# Mutating a minibinder against a Eubacteriales 3'-5' exonuclease

The site on this 3'-5' exonuclease from Eubacteriales posed a problem of mixed chemistry. Aromatic and aliphatic side chains lay among acidic and basic ones, so a binder had to cover nonpolar surface while supplying partners for nearby charges. All structures and effects on binding were computed, and none was tested experimentally.

Target sequence: MKRVYIDFEMNMPNSKSKRAVFNSDIIAIGAVVYDEKTKNIDKFKSLIRPVSNEELYPHIQELTHISSEELKSAPSYEEVMRKFKKWLGIFSDIKGIYTFGNLDLTCFNNTDMRSAKKNNHPRFVNNIRDLFVDIKEKYINCGMRCMNYISLKNLLEFVNLEFSGDAHDQLNDA

Starting binder, 77 residues: HHHPGETREEREAREYRELMKKKKELVKILAEILKKNGKSPEELEKFYDIGRIKPESPREVRIVLKMLLDKALDILQ

Structure prediction before any mutation:
């Protein structure tokens, strides 16, 4: 069995609106496949030209170290997703695609819908959506039965908040 | 906490070091949770030392953090 782990970067506005945040363009993908039997690892990564053609927000440039010029020359969303789909197709028996928090899949799906409508390509998310596993939800559910997850939850949230677009998930804290 | 005068390369190196420190701390916290639940932390610690991924960026370190957490959840099951 193989597990895929993904981390996206988003061009997230500095906004308290969940709709605005969840509609952020994905602008980079990093993924790792881990083979549980062989312990082998393979990587996929790419910058992604923003679908909306909006300028990269200054605070995102600072957080990600991605420049607007790099993004303008990056491959399109469709090009990256065709390469990503081909990369995933190398591996048999993928058990799941693992993210932390709900922002990653939500932004991925919303970017996919906008790109498909604008550029008339097939939806890439539909074929793999059911493979997505939110590690944050798994850990919260396990932690509700186990003791002492508060400090770990806070650490994972701080890591996620500093380097992803997960800032608004903090509004749902316990 | 921004550091004025820092180059792009210097900022990435600092963030990488901060994330690697958080990775080390995460392994310690997960190992204690495993012990408190009657599980040996040995499989997690072996997984932590796996050098095949060799994260080369802050994003890759964040991926390793997700892998460590998912591994600990498997052991807890």
């Amino acid at each position: 069995m193989k597990r895929v782990y993904i981390d996206f970067e988003m061009n997230m506005p500095n906004s308290k609106s969940k709709r605005a945040v969840f509609n952020s363009d994905i602008i980079a993908i990093g993924a790792v496949v881990y083979d549980e039997k062989t312990k082998n690892i393979d990587k996929f990564k790419s910058l992604i030209r923003p679908v909306s053609n909006e300028e990269l927000y200054p605070h995102i440039q600072e957080l990600t170290h991605i420049s607007s010029e790099e993004l303008k020359s990056a491959p399109s969303y469709e090009e990256v997703m065709r390469k990503f789909k081909k990369w995933l197709g190398i591996f048999s028996d993928i058990k799941g695609i693992y993210t932390f928090g709900n922002l990653d899949l939500t932004c991925f799906n919303n970017t996919d819908m906008r790109s498909a409508k604008k550029n008339n390509h097939p939806r890439f998310v539909n074929n793999i959506r059911d493979l997505f596993v939110d590690i944050k939800e798994k850990y919260i559910n396990c932690g509700m039965r186990c003791m002492n997850y508060i400090s770990l939850k806070n650490l994972l949230e701080f890591v996620n908040l500093e380097f992803s677009g997960d800032a608004h998930d903090q509004l749902n804290d316990a | 906490h921004h550091h004025p005068g820092e180059t792009r390369e210097e900022r990435e190196a600092r963030e990488y070091r901060e994330l690697m420190k958080k990775k080390k701390e995460l392994v310690k916290i997960l190992a204690e949770i495993l012990k408190k639940n009657g599980k040996s932390p040995e499989e997690l610690e072996k997984f932590y030392d796996i050098g095949r991924i060799k994260p080369e960026s802050p994003r890759e370190v964040r991926i390793v953090l997700k892998m460590l957490l998912d591994k600990a959840l498997d052991i807890l099951q």

The binder's third helix lay across the target's strands, while its first helix reached a loop at target H65. Each candidate carried one mutation and was compared with the parent, the best design up to that point.

## 1. R to K at position 52

Binder R52, in the second helix, packed against target K39 and hydrogen-bonded to target N40. With lysine there, predicted affinity was maintained. K52 kept the hydrogen bond but lost the packing, suggesting that the guanidinium group was dispensable. The parent stayed.

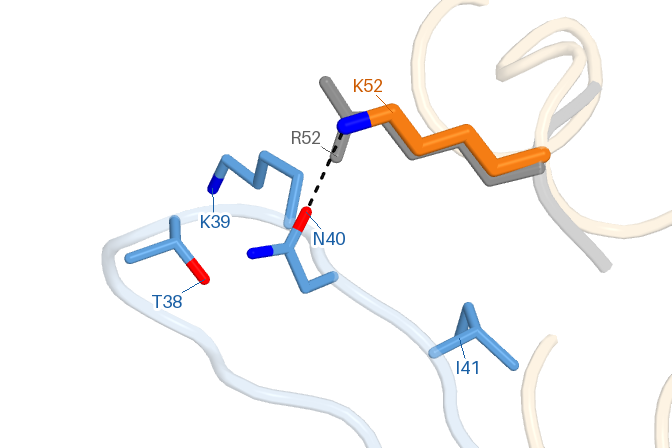
R to K at position 52 near target K39 and N40, with the old side chain gray, the new one orange and target residues blue. These views use one predicted model apiece and draw its polar contacts as dashes; the discussion ignores those that don't recur across predictions.

## 2. R to T at position 52

The same arginine, with its contacts to target K39 and N40, was replaced by a short, neutral threonine. Modeled binding was level with the parent's. T52 packed on target K39 and I41 without the hydrogen bond, so neither that bond nor the positive charge appeared essential. Arginine was retained.

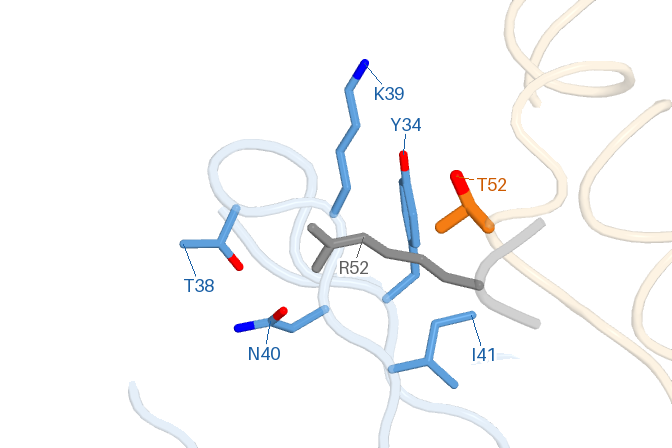
R to T at position 52, with target K39, N40 and I41.

## 3. L to Y at position 65

Binder L65, in the third helix, only grazed target V159. The tyrosine mutation was predicted to be inconsequential and was not kept. The larger ring reached target F158 and E162, and binder I29 and I33 met target L155. However, binder R62 lost its packing on target D7, and binder K66 its hydrogen bond to the target I6 backbone. These changes may have offset each other.

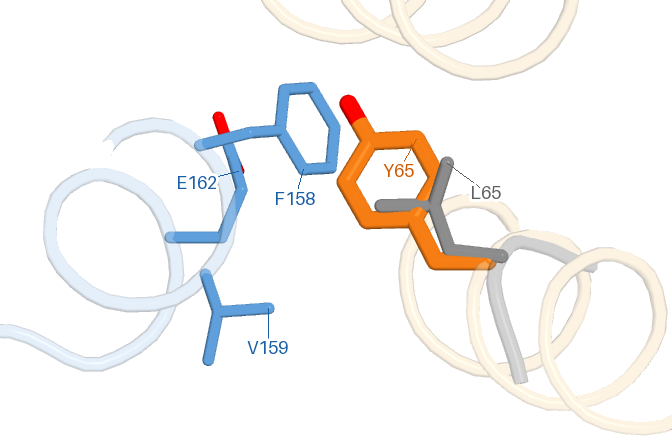
L to Y at position 65, with target F158, V159 and E162.

## 4. E to D at position 56

Binder E56, in the loop before the third helix, brushed target K43. The aspartate candidate was expected to bind about as well as the parent. The shorter acid made no persistent contact, and the original one had probably contributed little. Glutamate remained.

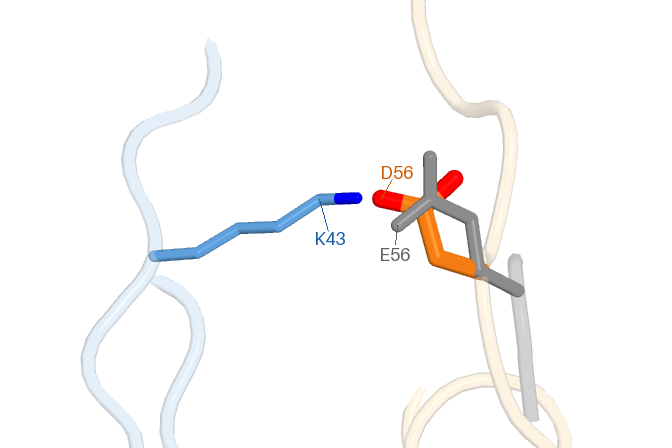
E to D at position 56, with target K43.

## 5. R to V at position 8

Binder R8, in the first helix, packed on target H65, hydrogen-bonded to its backbone and formed a salt bridge with target E70. The valine candidate engaged the target as strongly as the parent in the model. V8 scarcely reached H65, and binder R62 lost its packing on target D7. The arginine's interactions may have been worth little because water competes well for exposed polar groups. The parent was unchanged.

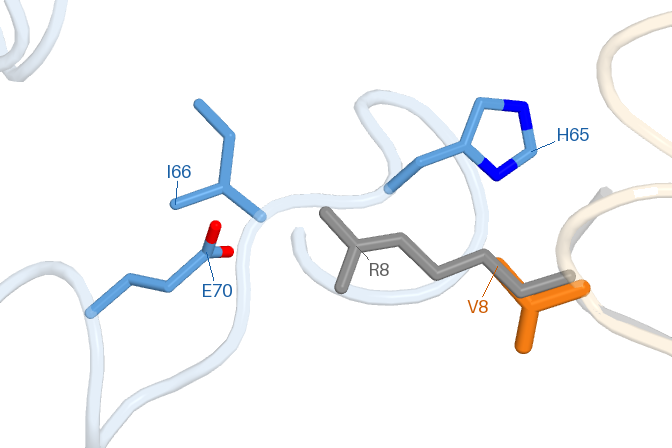
R to V at position 8, with target H65, I66 and E70.

## 6. R to T at position 8

Threonine next replaced the arginine that linked the binder to target H65 and E70. The predicted consequence for complex formation was no difference. T8 had no lasting contact. Binder R11 gained a salt bridge with target E62, while the hydrogen bonds from binder R52 to target N40 and from the binder K54 backbone to target K43 disappeared. R8 again seemed replaceable, although it stayed.

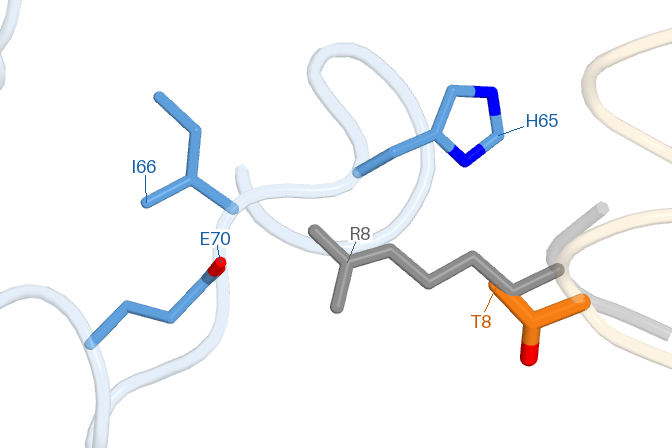
R to T at position 8, with target H65, I66 and E70.

## 7. E to Y at position 15

Binder E15, in the first helix, both packed on and hydrogen-bonded to target H65. Computed affinity held steady with tyrosine. The ring preserved the packing without the hydrogen bond, and binder I29 and I33 gained contact with target L155. The acid was apparently unnecessary, but an aromatic replacement offered no advantage and was not adopted.

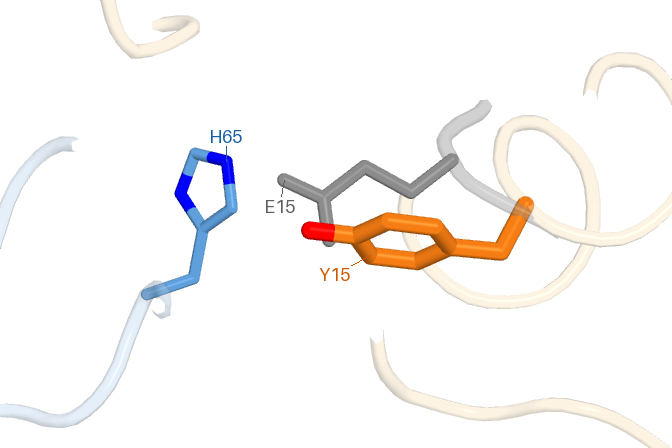
E to Y at position 15 beside target H65, with the old binder superimposed on the new pose.

## 8. L to Q at position 65

Polar glutamine replaced the binder leucine at the edge of target V159. Predicted binding was on a par with the parent's. Q65 hydrogen-bonded to target E162 and packed on target F163. Elsewhere, binder R11, I33 and E56 gained contacts, while binder R8, R52 and K54 lost polar ones. As with tyrosine, contacts seemed to be traded without net benefit, and leucine was kept.

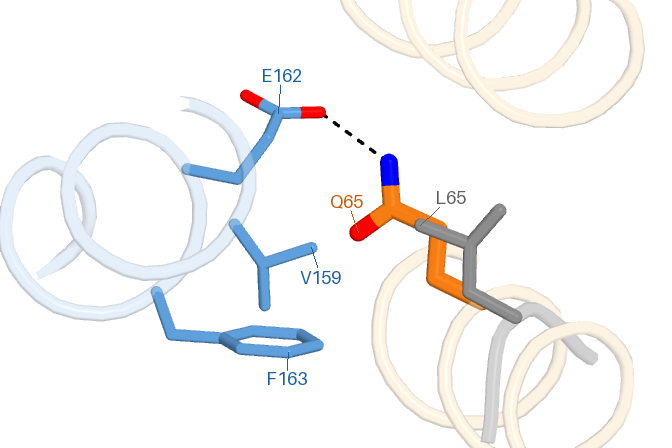
L to Q at position 65, with target V159, E162 and F163.

## 9. E to T at position 15

Threonine replaced the binder glutamate that lay against target H65 and hydrogen-bonded to it. The mutation was predicted to be beneficial, and this candidate became the parent. T15 made only marginal contact with H65 in this comparison, so the contacts did not explain the gain. Removing the charge was not a sufficient explanation either, since tyrosine had also done that. A small side chain may simply have fitted better beside the loop.

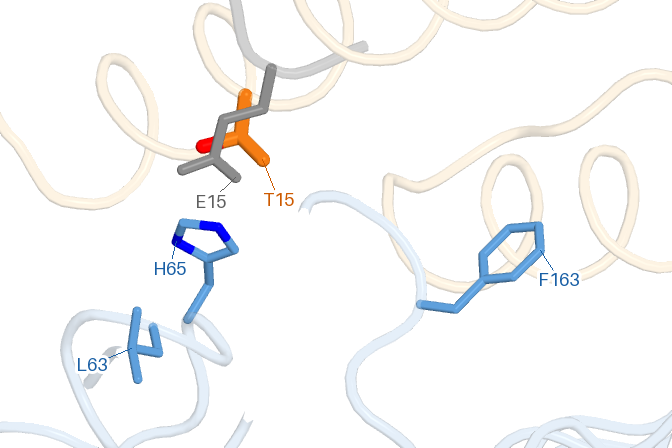
E to T at position 15, with target L63, H65 and F163.

## 10. N to F at position 37

In the new parent, binder N37, in the first helix, made only glancing contact with target C146. The phenylalanine candidate was predicted to bind better and became the parent, carrying T15 with it. F37 packed on C146, whose sulfur-containing side chain plausibly suited a nonpolar neighbor better than an amide. Binder D49 also gained packing and a salt bridge with target K39, and binder I53 replaced F47 against target Y34. Binder K22 lost its contacts with target E162. Some of the gain may therefore have come from this wider adjustment.

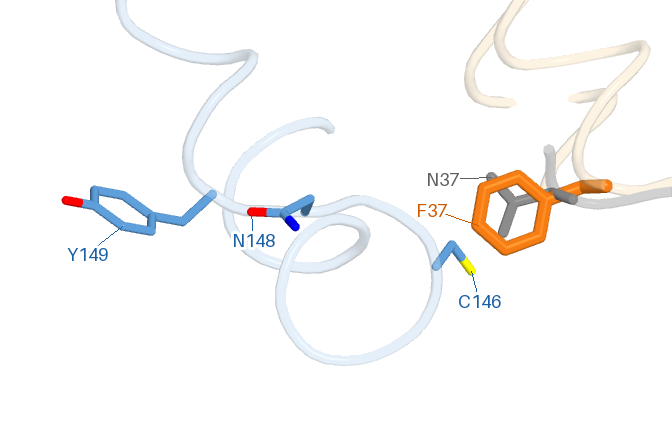
N to F at position 37, with target C146, N148 and Y149.

## 11. K to L at position 54

Binder K54, in the loop before the third helix, had no stable target contact in this parent. The leucine candidate matched the parent's modeled binding and was set aside. L54 also stayed clear of the target, which probably explained the result, although binder I29 gained packing on target L155 and binder K66 on target F163.

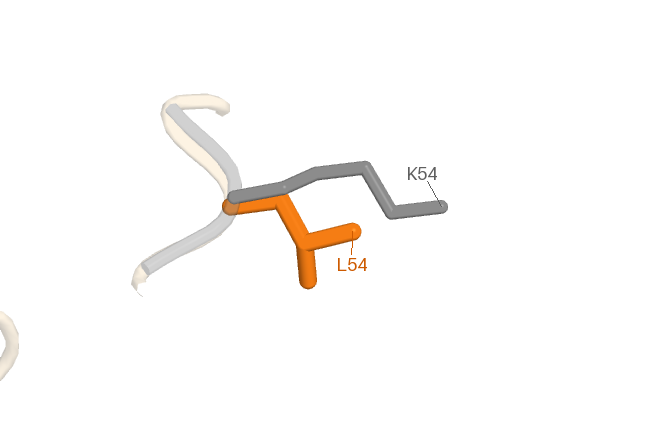
K to L at position 54, with no target residue near enough to be drawn.

## 12. F to I at position 37

Binder F37 rested on target C146. Exchanging it for isoleucine made no appreciable difference to predicted complex formation. I37 packed on target Y149 instead, as did binder I33, while binder I29 left target F158 and binder R59 left target I29. The position thus appeared to favor hydrophobic character without requiring an aromatic ring. Phenylalanine was retained.

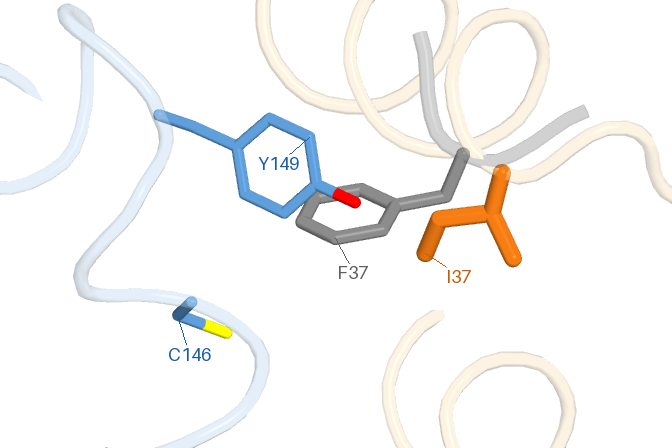
F to I at position 37, with target C146 and Y149.

## 13. K to E at position 24

Binder K24, in the first helix, had no regular partner on the target. Expected affinity was maintained after the charge reversal. E24 found no partner either, suggesting that the position was too far from the interface for its charge to matter. Lysine stayed.

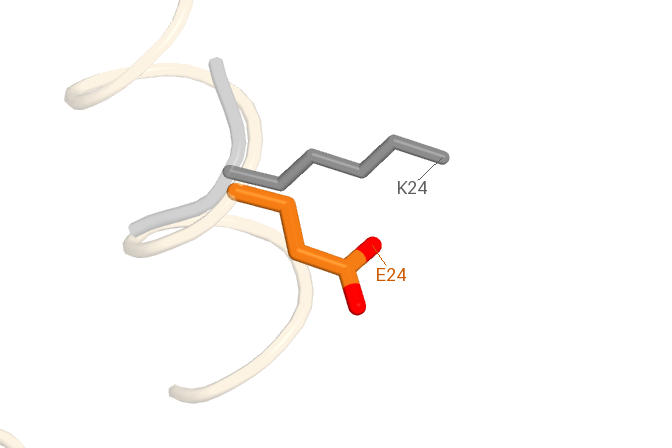
K to E at position 24, with no target residue within drawing range.

## 14. D to S at position 49

Binder D49, in the second helix, packed on target K39 and formed a salt bridge with it. With serine, computed binding remained comparable to the parent's. S49 kept the packing alone, suggesting that this ion pair contributed little. The mutation was not carried forward.

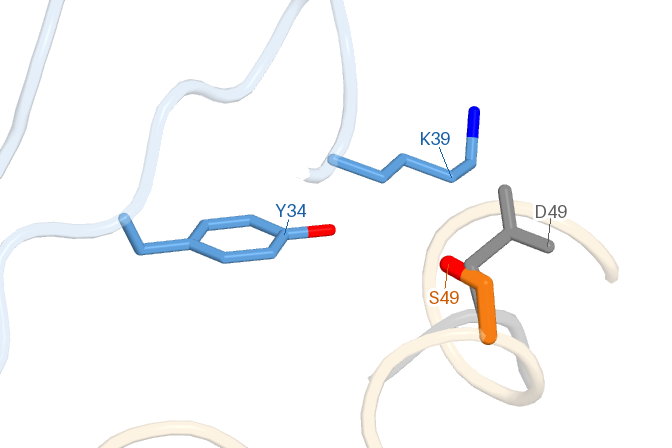
D to S at position 49, with target Y34 and K39.

## 15. I to H at position 63

Binder I63, in the third helix, sat on target D7, G30 and V32. The histidine mutation was predicted to be neutral and was not adopted. H63 kept those contacts and added target I6. Binder K66 reached target T99, binder L69 exchanged target I135 for Y139, and binder R59 left target I29. The tiny G30 may have left room for the ring, with acidic D7 accommodating its polarity.

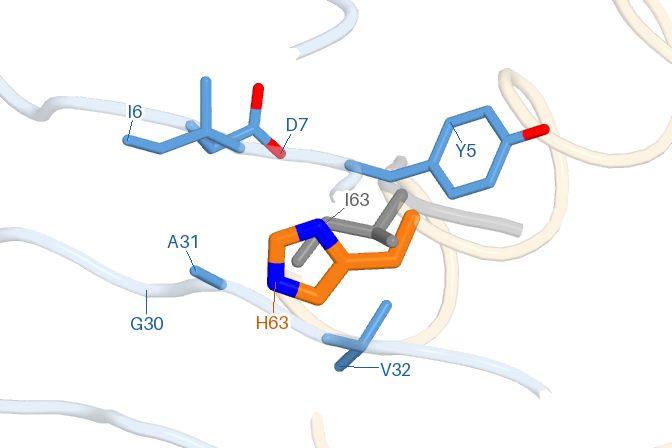
I to H at position 63, with target I6, D7, G30 and V32.

## What the predictions favored

The best design combined E to T at position 15 with N to F at position 37. It was predicted to bind far better than the starting binder, with a confidently modeled interface.

Final binder: HHHPGETREEREARTYRELMKKKKELVKILAEILKKFGKSPEELEKFYDIGRIKPESPREVRIVLKMLLDKALDILQ

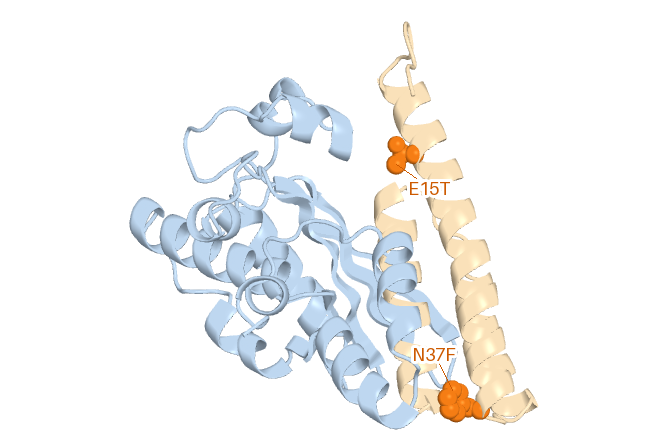
The final complex, with the target pale blue, the binder pale orange and side chains that differ from the start as orange spheres.

The third helix carried the core of the modeled interface. Basic binder residues R62 and K66 paired with target D7, and R62 also with target E9. Acidic binder residues D70 and D74 paired with target R3 and K138, and binder E60 with target K43. Between these charges, binder I63 and M67 covered the strands around target V32, while binder L69, L73 and L76 covered the surface from target F100 and I135 to C142. Of these positions only 63 was mutated, so their importance was inferred from contacts.

Along the first helix, the predictions favored a hydrophobic residue, phenylalanine or isoleucine, at position 37 near target C146 and Y149. It extended a nonpolar stripe in which binder L26, I29, L30 and I33 met target F158, L155 and M147. At position 15 they favored a small, neutral threonine, which hydrogen-bonded to target H65 in the final model.

No mutation was predicted to weaken binding clearly, so the evidence on what to avoid was limited. The predictions argued against asparagine at position 37, against glutamate or tyrosine at position 15, and against treating every added contact as progress. Changing peripheral charges at positions 8, 49 and 52, adding reach at position 65, and altering the noncontacting positions 24 and 54 brought no predicted benefit.